Client: The target is SoxS, the superoxide response transcriptional regulator of Enterobacterales: MDEHIDQPLNIDVVAKKSGYSKWYLQRMFRTVTHQTLGDYIRQRRLLLAAVELRTTERPIFDIAMDLGYVSQQTFSRVFRRQFDRTPSDYRHRL

The starting antibody Fv is: VH: EVQLQQSGPELVKPGASVKMSCKASGYTFTRSFIHWVKQKPGQGLEWIGFIATGNSGTKYNEKFKGKATLTSDKSSSTAYMELSSLTSKDSAVYYCARMDIYNGYLDYWGQGTTLTVSS VL: DVLMTQTPLSLPVSLGDQASISCRSSQSLVDSDGNSYLEWYLQKPGQSPKLLIYKASNRASGVPDRFSGSGSGTDFTLKISRVEAEDLGVYYCFQERNFTGTFGGGTKLEIK

Folding the sequences together gives this model.
Amino acid sequence: MDEHIDQPLNIDVVAKKSGYSKWYLQRMFRTVTHQTLGDYIRQRRLLLAAVELRTTERPIFDIAMDLGYVSQQTFSRVFRRQFDRTPSDYRHRL
Amino acid sequence: EVQLQQSGPELVKPGASVKMSCKASGYTFTRSFIHWVKQKPGQGLEWIGFIATGNSGTKYNEKFKGKATLTSDKSSSTAYMELSSLTSKDSAVYYCARMDIYNGYLDYWGQGTTLTVSS
Amino acid sequence: DVLMTQTPLSLPVSLGDQASISCRSSQSLVDSDGNSYLEWYLQKPGQSPKLLIYKASNRASGVPDRFSGSGSGTDFTLKISRVEAEDLGVYYCFQERNFTGTFGGGTKLEIK
Repeated sequence: MDEHIDQPLNIDVVAKKSGYSKWYLQRMFRTVTHQTLGDYIRQRRLLLAAVELRTTERPIFDIAMDLGYVSQQTFSRVFRRQFDRTPSDYRHRL
Repeated sequence: EVQLQQSGPELVKPGASVKMSCKASGYTFTRSFIHWVKQKPGQGLEWIGFIATGNSGTKYNEKFKGKATLTSDKSSSTAYMELSSLTSKDSAVYYCARMDIYNGYLDYWGQGTTLTVSS
Repeated sequence: DVLMTQTPLSLPVSLGDQASISCRSSQSLVDSDGNSYLEWYLQKPGQSPKLLIYKASNRASGVPDRFSGSGSGTDFTLKISRVEAEDLGVYYCFQERNFTGTFGGGTKLEIK
């Protein structure tokens, strides 16, 4: 992690730069933070998406792809689970 | 505990600019929107706009475009509002308020900054 | 812009009375999820505003159950079942739809 909050975390990059295995990094992260590294990365991507939805008019598809989701369908399902609203509904609030 | 501490009162002359601050504590600053609200003496509340502290994106009430400029500094957990070309109509108390990124309502408010524009 | 009209502007009451405050919007505040996105705030004398109600009828944390919000679409009501001294102040409704926010003009709840 060498950038601003608006940059996605990538476990592969951290592992390569640090010299630790992905397994070791995930175990250390869970020990310190009480959540898996995968959960943390997902939460951060969703927070970045939420900010983009409220501050831009970018298509939801483009937001999803830029944040590394494999599809808009996957993004919408994950987003709804965390925010209890679809990306479209979230966007249309203040 | 969540707190928003606003800067102290300002007395300024017409035509000047002023920059006031809203320092946040007790939560993750980048997980919020900071809204600004104007209240003229003896009058109601007027929404100015917000800044998304995660990416510095802003939205403004049309009435305040060109008047208000919203910025933030992640390293100090502080949001700022600058008001330009001040007139007596800008004399008011200005509040900052937090909107949590999940909930979508203004759950914590600062104490207000009183601005007096006097010739 | 969405216009928000509150009535009455001033509401004198005796302690223990029921109070009712109306808020009307110029546009429907119902969204595709069926919720009406209207909030109520109370500003006590000398204090900052505080959230009372969100999504028309949900009480914020720590708000006594004598406060209730109702309504949908364009017509909304805040009721206080038994007014206490700590309830005095100015009540504002607030709409947050379509990337903009609008406060109502306020209703001052005061002792007659």

Consultant: All structures and outcomes here are computed predictions, not experimental measurements.

Client: With each chain numbered sequentially, the first trial pairs heavy G57->E with heavy Y102->N. What happens?

Consultant: Heavy G57, in CDR-H2, grazes target T55. Heavy Y102, in CDR-H3, rests against target L47, Q82 and F83 and hydrogen-bonds to Q43 and, through its backbone, R85. Predicted affinity decreases sharply, and no reliable binding pose emerges. Losing the aromatic ring is plausibly costly, but either swap could be responsible.

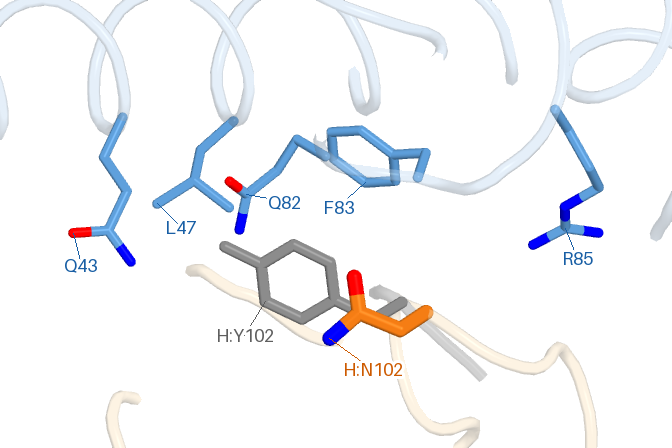
Heavy Y102->N overlaid on the baseline pose, with the old side chain gray, the new one orange, and target Q43, L47, Q82, F83 and R85 blue. These views use one predicted model apiece and draw its polar contacts as dashes; the text follows the consensus of the predictions, so the two can differ.

Client: What about heavy F50->Y with heavy G57->R?

Consultant: Both sit in CDR-H2, where F50 contacts target L94 and G57 lies beside target T55. The pair is predicted to be severely damaging. The complex cannot be modelled with confidence, so crowding by the added hydroxyl or the long arginine is only a guess.

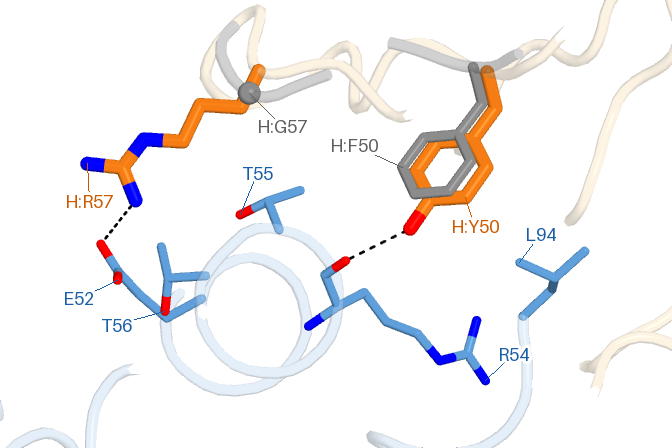
Heavy F50->Y and G57->R with target E52, R54, T55, T56 and L94.

Client: And heavy I101->V together with light E96->T?

Consultant: Heavy I101, in CDR-H3, touches target L47 and A50, and its backbone bonds to target Y90. Light E96, in CDR-L3, lies against target L94, sharing a backbone hydrogen bond. Predicted affinity increases, and both swaps enter the baseline. Those backbone bonds persist, and valine trades target A50 for F83, although light N98 loses its bond to target H92 and light F99 leaves target R91. The smaller side chains may fit these nonpolar surroundings better, but neither can be credited alone.

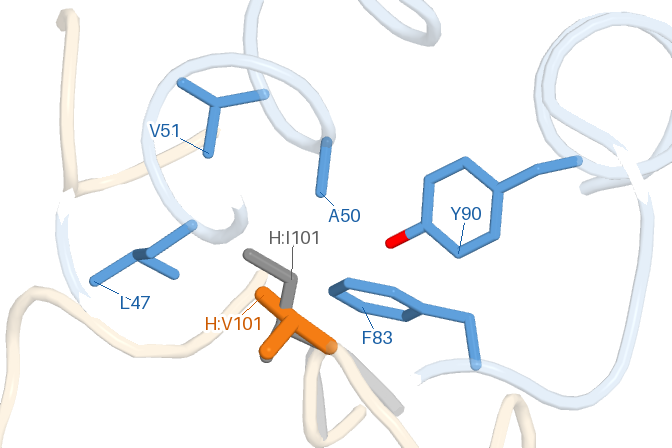
Heavy I101->V with target L47, A50, V51, F83 and Y90.

Client: What does heavy G57->D do by itself?

Consultant: The glycine still only brushes target T55. Replacing it is predicted to be highly damaging, leaving no dependable pose. A residue with so little contact may matter for loop shape, since glycine allows backbone angles that other residues resist.

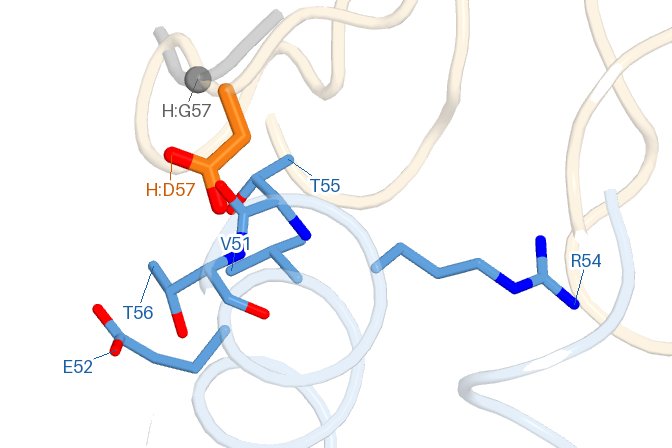
Heavy G57->D overlaid on the baseline pose, with target V51, E52, R54, T55 and T56.

Client: How do light D33->S and light T96->K fare?

Consultant: Light D33, in CDR-L1, forms a salt bridge with target R93, while light T96 holds target L94 through packing and a backbone bond. There is a large decrease in predicted affinity. No trustworthy pose shows why, but removing an acid and adding a base probably suits this arginine-rich end of the target poorly.

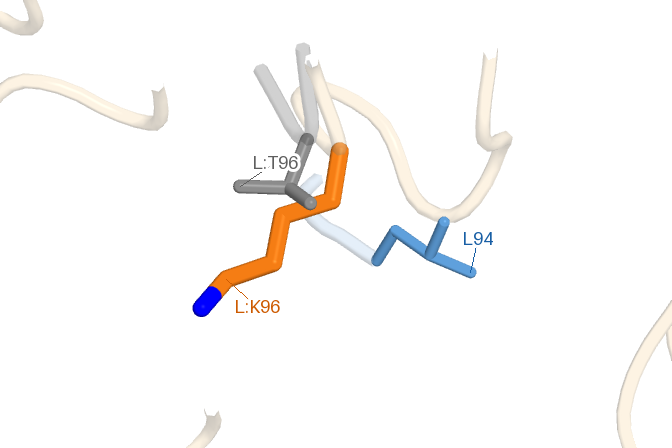
Light T96->K overlaid on the baseline pose, with target L94.

Client: What about heavy F33->D?

Consultant: This CDR-H1 ring lies against target R54. The swap is predicted to be very damaging, and the binding pose becomes uncertain. Aspartate could in principle pair with arginine, but this site seems to need the broad surface of a ring.

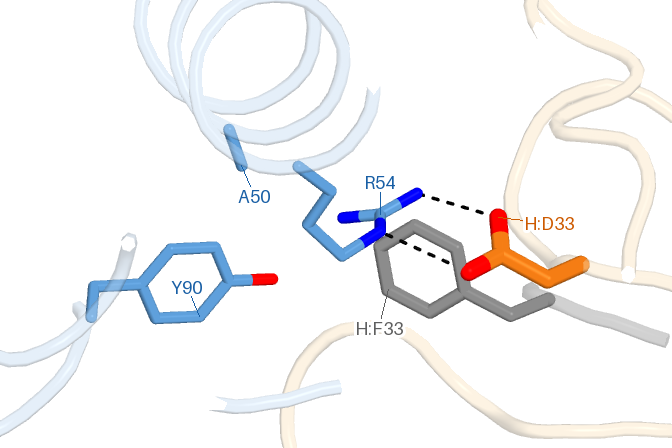
Heavy F33->D with target A50, R54 and Y90.

Client: And heavy T58->A?

Consultant: Heavy T58, in CDR-H2, makes only glancing contact with target T55. Alanine is predicted to be tolerated, with no clear gain, so the baseline stays. It has no persistent target contact, which suggests that the threonine side chain contributes little.

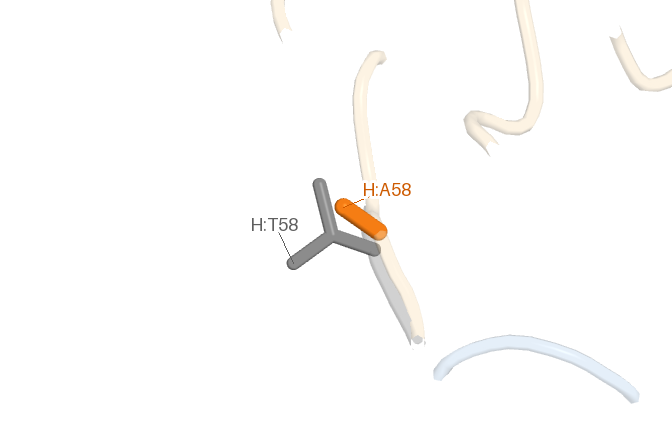
Heavy T58->A, with no target residue near enough to be drawn.

Client: What comes of light N98->K?

Consultant: In the baseline, this CDR-L3 residue skims target H92, R93 and L94. Predicted affinity is essentially unchanged, and asparagine stays. Lysine makes the same faint contacts, perhaps keeping its charge out in solvent.

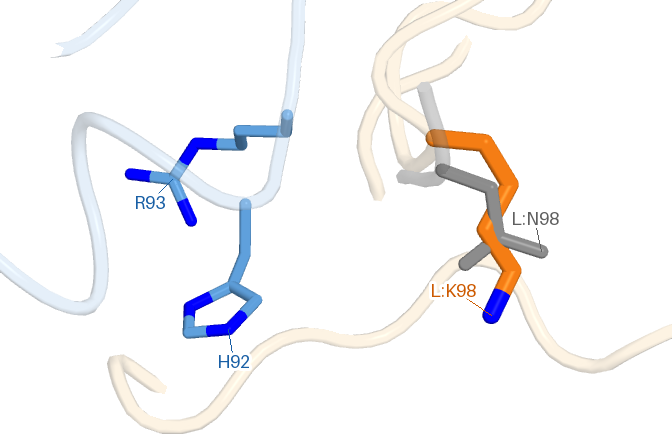
Light N98->K with target H92 and R93.

Client: Suppose heavy R31->W is combined with heavy G57->R.

Consultant: Heavy R31, in CDR-H1, touches target L47 and sits near the like charge of target R44; heavy G57 borders target T55. Predicted affinity decreases. Tryptophan contacts target Y40 and L47, the new arginine meets target T55 and T56, and heavy Y102 gains a hydrogen bond to target Q43. These gains do not explain the decline, though losing the glycine may outweigh them.

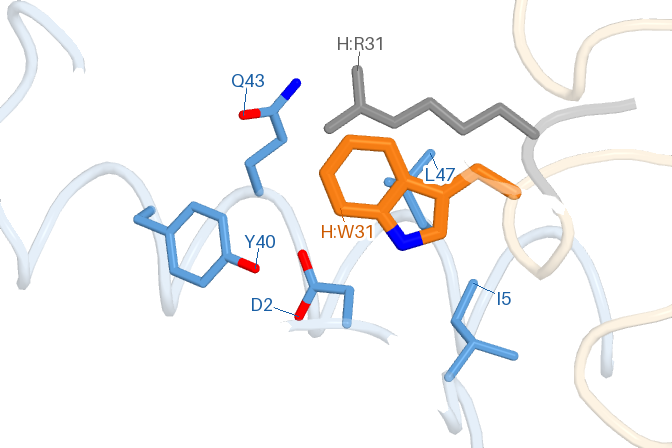
Heavy R31->W with target D2, I5, Y40, Q43 and L47.

Client: What about heavy G104->W with light D31->Y?

Consultant: Heavy G104, in CDR-H3, just reaches target R85 and L94. Light D31, in CDR-L1, leans on target R93 and forms a salt bridge with it, though the acidic target D89 is close. Predicted affinity decreases steeply, with no convincing pose. Two bulky rings may overcrowd the site, and tyrosine cannot keep the salt bridge, but the effects cannot be separated.

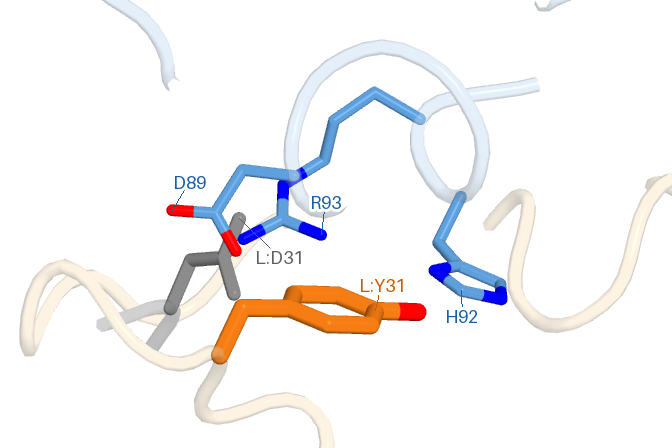
Light D31->Y with target D89, H92 and R93.

Client: How does heavy M99->Q turn out?

Consultant: This CDR-H3 methionine is among the residues surrounding target L94. The swap is predicted to be advantageous and joins the baseline. Glutamine gives up that contact and hydrogen-bonds to target R54. Similar in length but polar, it probably serves the arginine while other residues still cover the leucine.

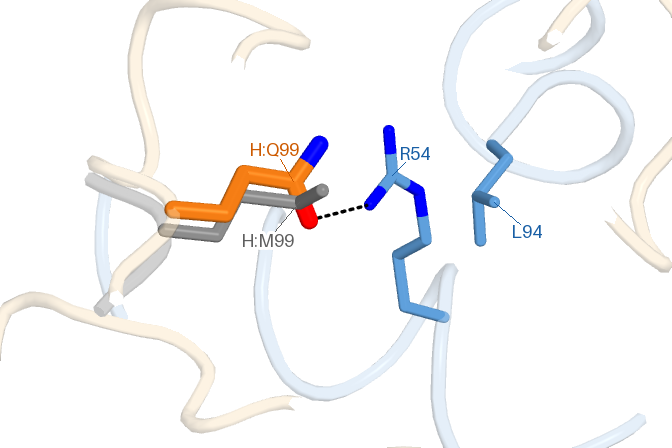
Heavy M99->Q with target R54 and L94.

Client: And heavy G57->H on that baseline?

Consultant: The glycine again has only marginal contact with target T55. Histidine is predicted to be strongly damaging. It presses against target T55 and hydrogen-bonds to it, while heavy N55 loses its own bond to that residue. Acidic, basic and aromatic replacements all appear in poorer designs, which points to limited room or loop geometry more than charge.

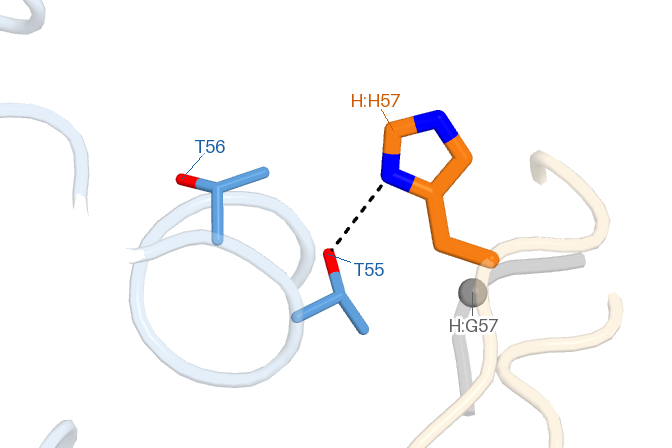
Heavy G57->H with target T55 and T56.

Client: What happens with heavy F33->Y plus light R97->H?

Consultant: Heavy F33 now contacts target R54 and Y90, and light R97, in CDR-L3, grazes target H92 and R93. Together the swaps decrease predicted affinity. Tyrosine adds a hydrogen bond to target Y90, and histidine packs and bonds with target R93. However, heavy Q99 loses its bond to target R54, and light Y37 leaves target R93 for R85, which also gains a salt bridge from light D31. The new contacts may displace better ones, with neither swap singled out.

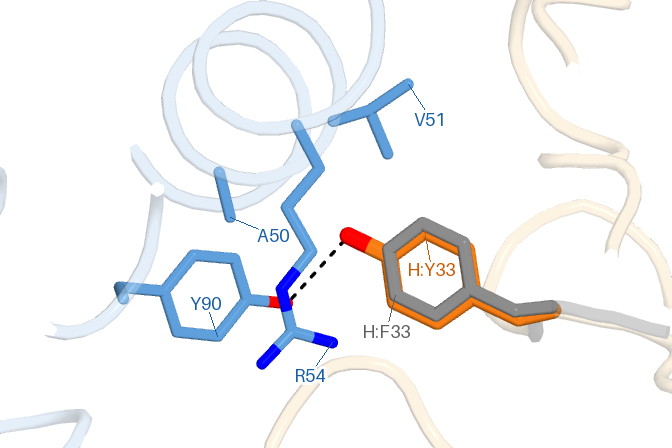
Heavy F33->Y with target A50, V51, R54 and Y90.

Client: What does light Y37->K do?

Consultant: This CDR-L1 tyrosine lies along target R93 and hydrogen-bonds to it. Lysine is predicted to be damaging. Both contacts vanish, and its positive charge sits near target R85. Light R97 gains a backbone bond to target R93 but also brings like charges together. Lost packing and repulsion are the likely costs.

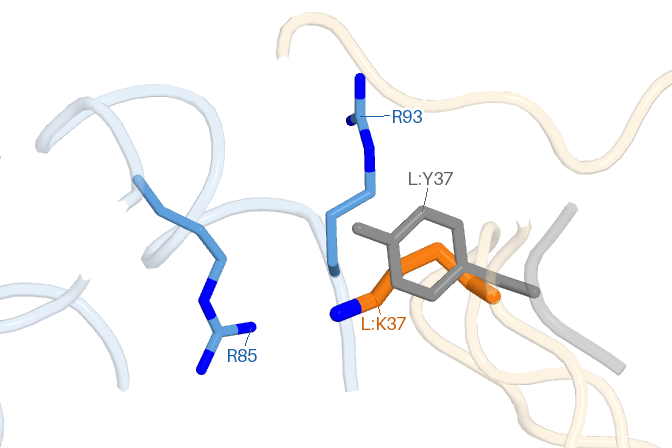
Light Y37->K with target R85 and R93.

Client: And light Y37->W?

Consultant: It replaces the same tyrosine, with its ring contact and hydrogen bond to target R93. Predicted affinity decreases. Tryptophan settles against target R85 instead, light D33 nears the like charge of target D89, and heavy F33 loses target Y90. New bonds from light K55 to target D84 and light N98 to target L94 apparently do not compensate. Both replacements suggest that tyrosine's particular hold on target R93 matters.

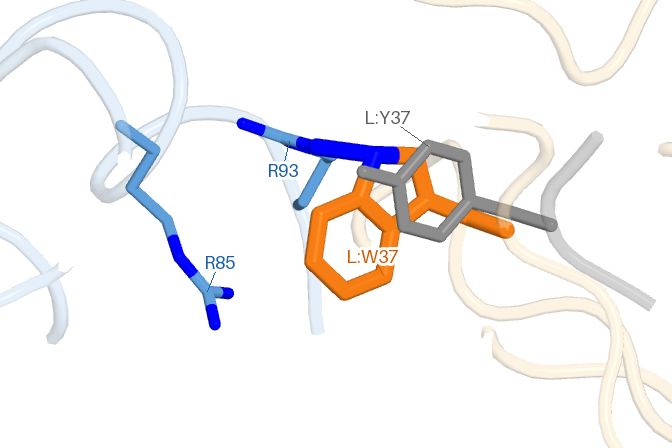
Light Y37->W with target R85 and R93.

Client: How about light F99->D?

Consultant: This CDR-L3 ring rests on target H92. The swap is predicted to be tolerated, and the baseline is unchanged. Aspartate keeps that contact and adds a backbone bond to it, while light N98 gains one to target L94. Meanwhile heavy K59 loses its salt bridge to target E57, heavy Q99 its bond to target R54, and heavy Y102 its contact with target L47. Gains and losses may roughly cancel.

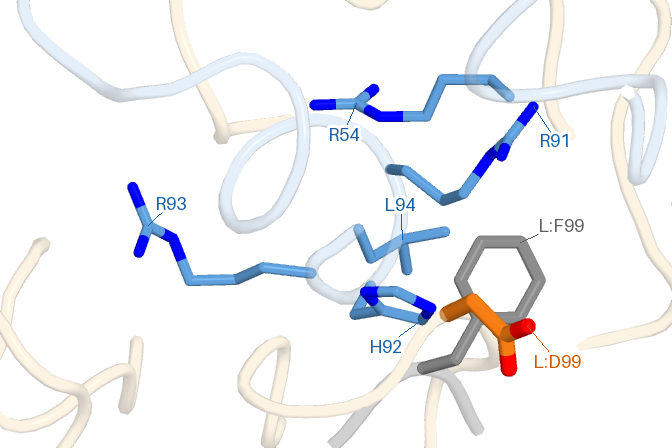
Light F99->D with target R54, R91, H92, R93 and L94.

Client: What about light G101->I?

Consultant: This CDR-L3 glycine scarcely reaches target L94. Isoleucine is predicted to be damaging. It contacts that leucine, as heavy Q99 and light F99 now do, but heavy W47 and F50 lose their hold on it, and heavy F33 leaves target Y90. The extra bulk probably disturbs an already filled pocket.

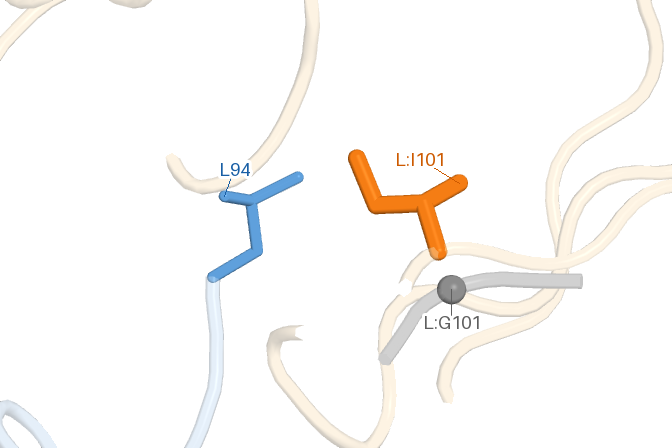
Light G101->I with target L94.

Client: Which design comes out best overall?

Consultant: The baseline carrying heavy M99->Q, heavy I101->V and light E96->T. Its predicted affinity exceeds that of the starting design, and its interface is modelled with moderate confidence.

Its sequence is: VH: EVQLQQSGPELVKPGASVKMSCKASGYTFTRSFIHWVKQKPGQGLEWIGFIATGNSGTKYNEKFKGKATLTSDKSSSTAYMELSSLTSKDSAVYYCARQDVYNGYLDYWGQGTTLTVSS VL: DVLMTQTPLSLPVSLGDQASISCRSSQSLVDSDGNSYLEWYLQKPGQSPKLLIYKASNRASGVPDRFSGSGSGTDFTLKISRVEAEDLGVYYCFQTRNFTGTFGGGTKLEIK

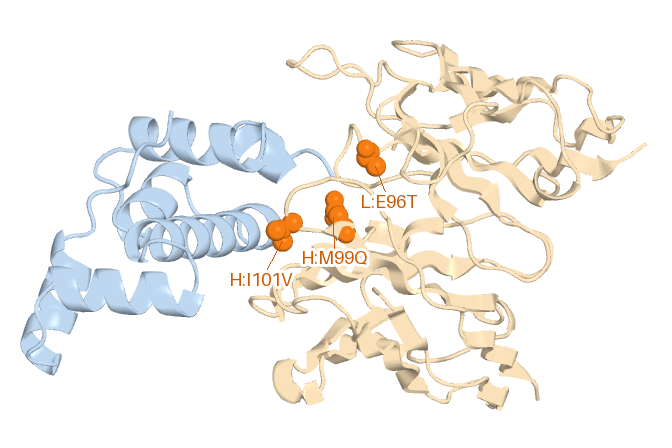
The whole final complex, with the target pale blue, the binder pale orange, and heavy Q99, heavy V101 and light T96 as orange spheres.

Client: So what does this target want from a binder?

Consultant: The predictions favor a largely aromatic pocket around target L94, built from heavy H35, W47 and F50 and light F94, with a backbone bond from light T96. Target R93 favors acids at light 31 and 33 and tyrosine at light 37. Target R54 suits phenylalanine at heavy 33 and glutamine at heavy 99, while the patch at target L47 and F83 takes a compact hydrophobic residue at heavy 101 beside the ring of heavy Y102. Several of these preferences rest only on modelled contacts or paired swaps.

Heavy 58 and light 98 and 99 appear more forgiving. The predictions argue against replacing the glycines at heavy 57 and light 101, placing positive charge against the target's arginines, and adding contacts that dislodge those already holding target R93 and L94.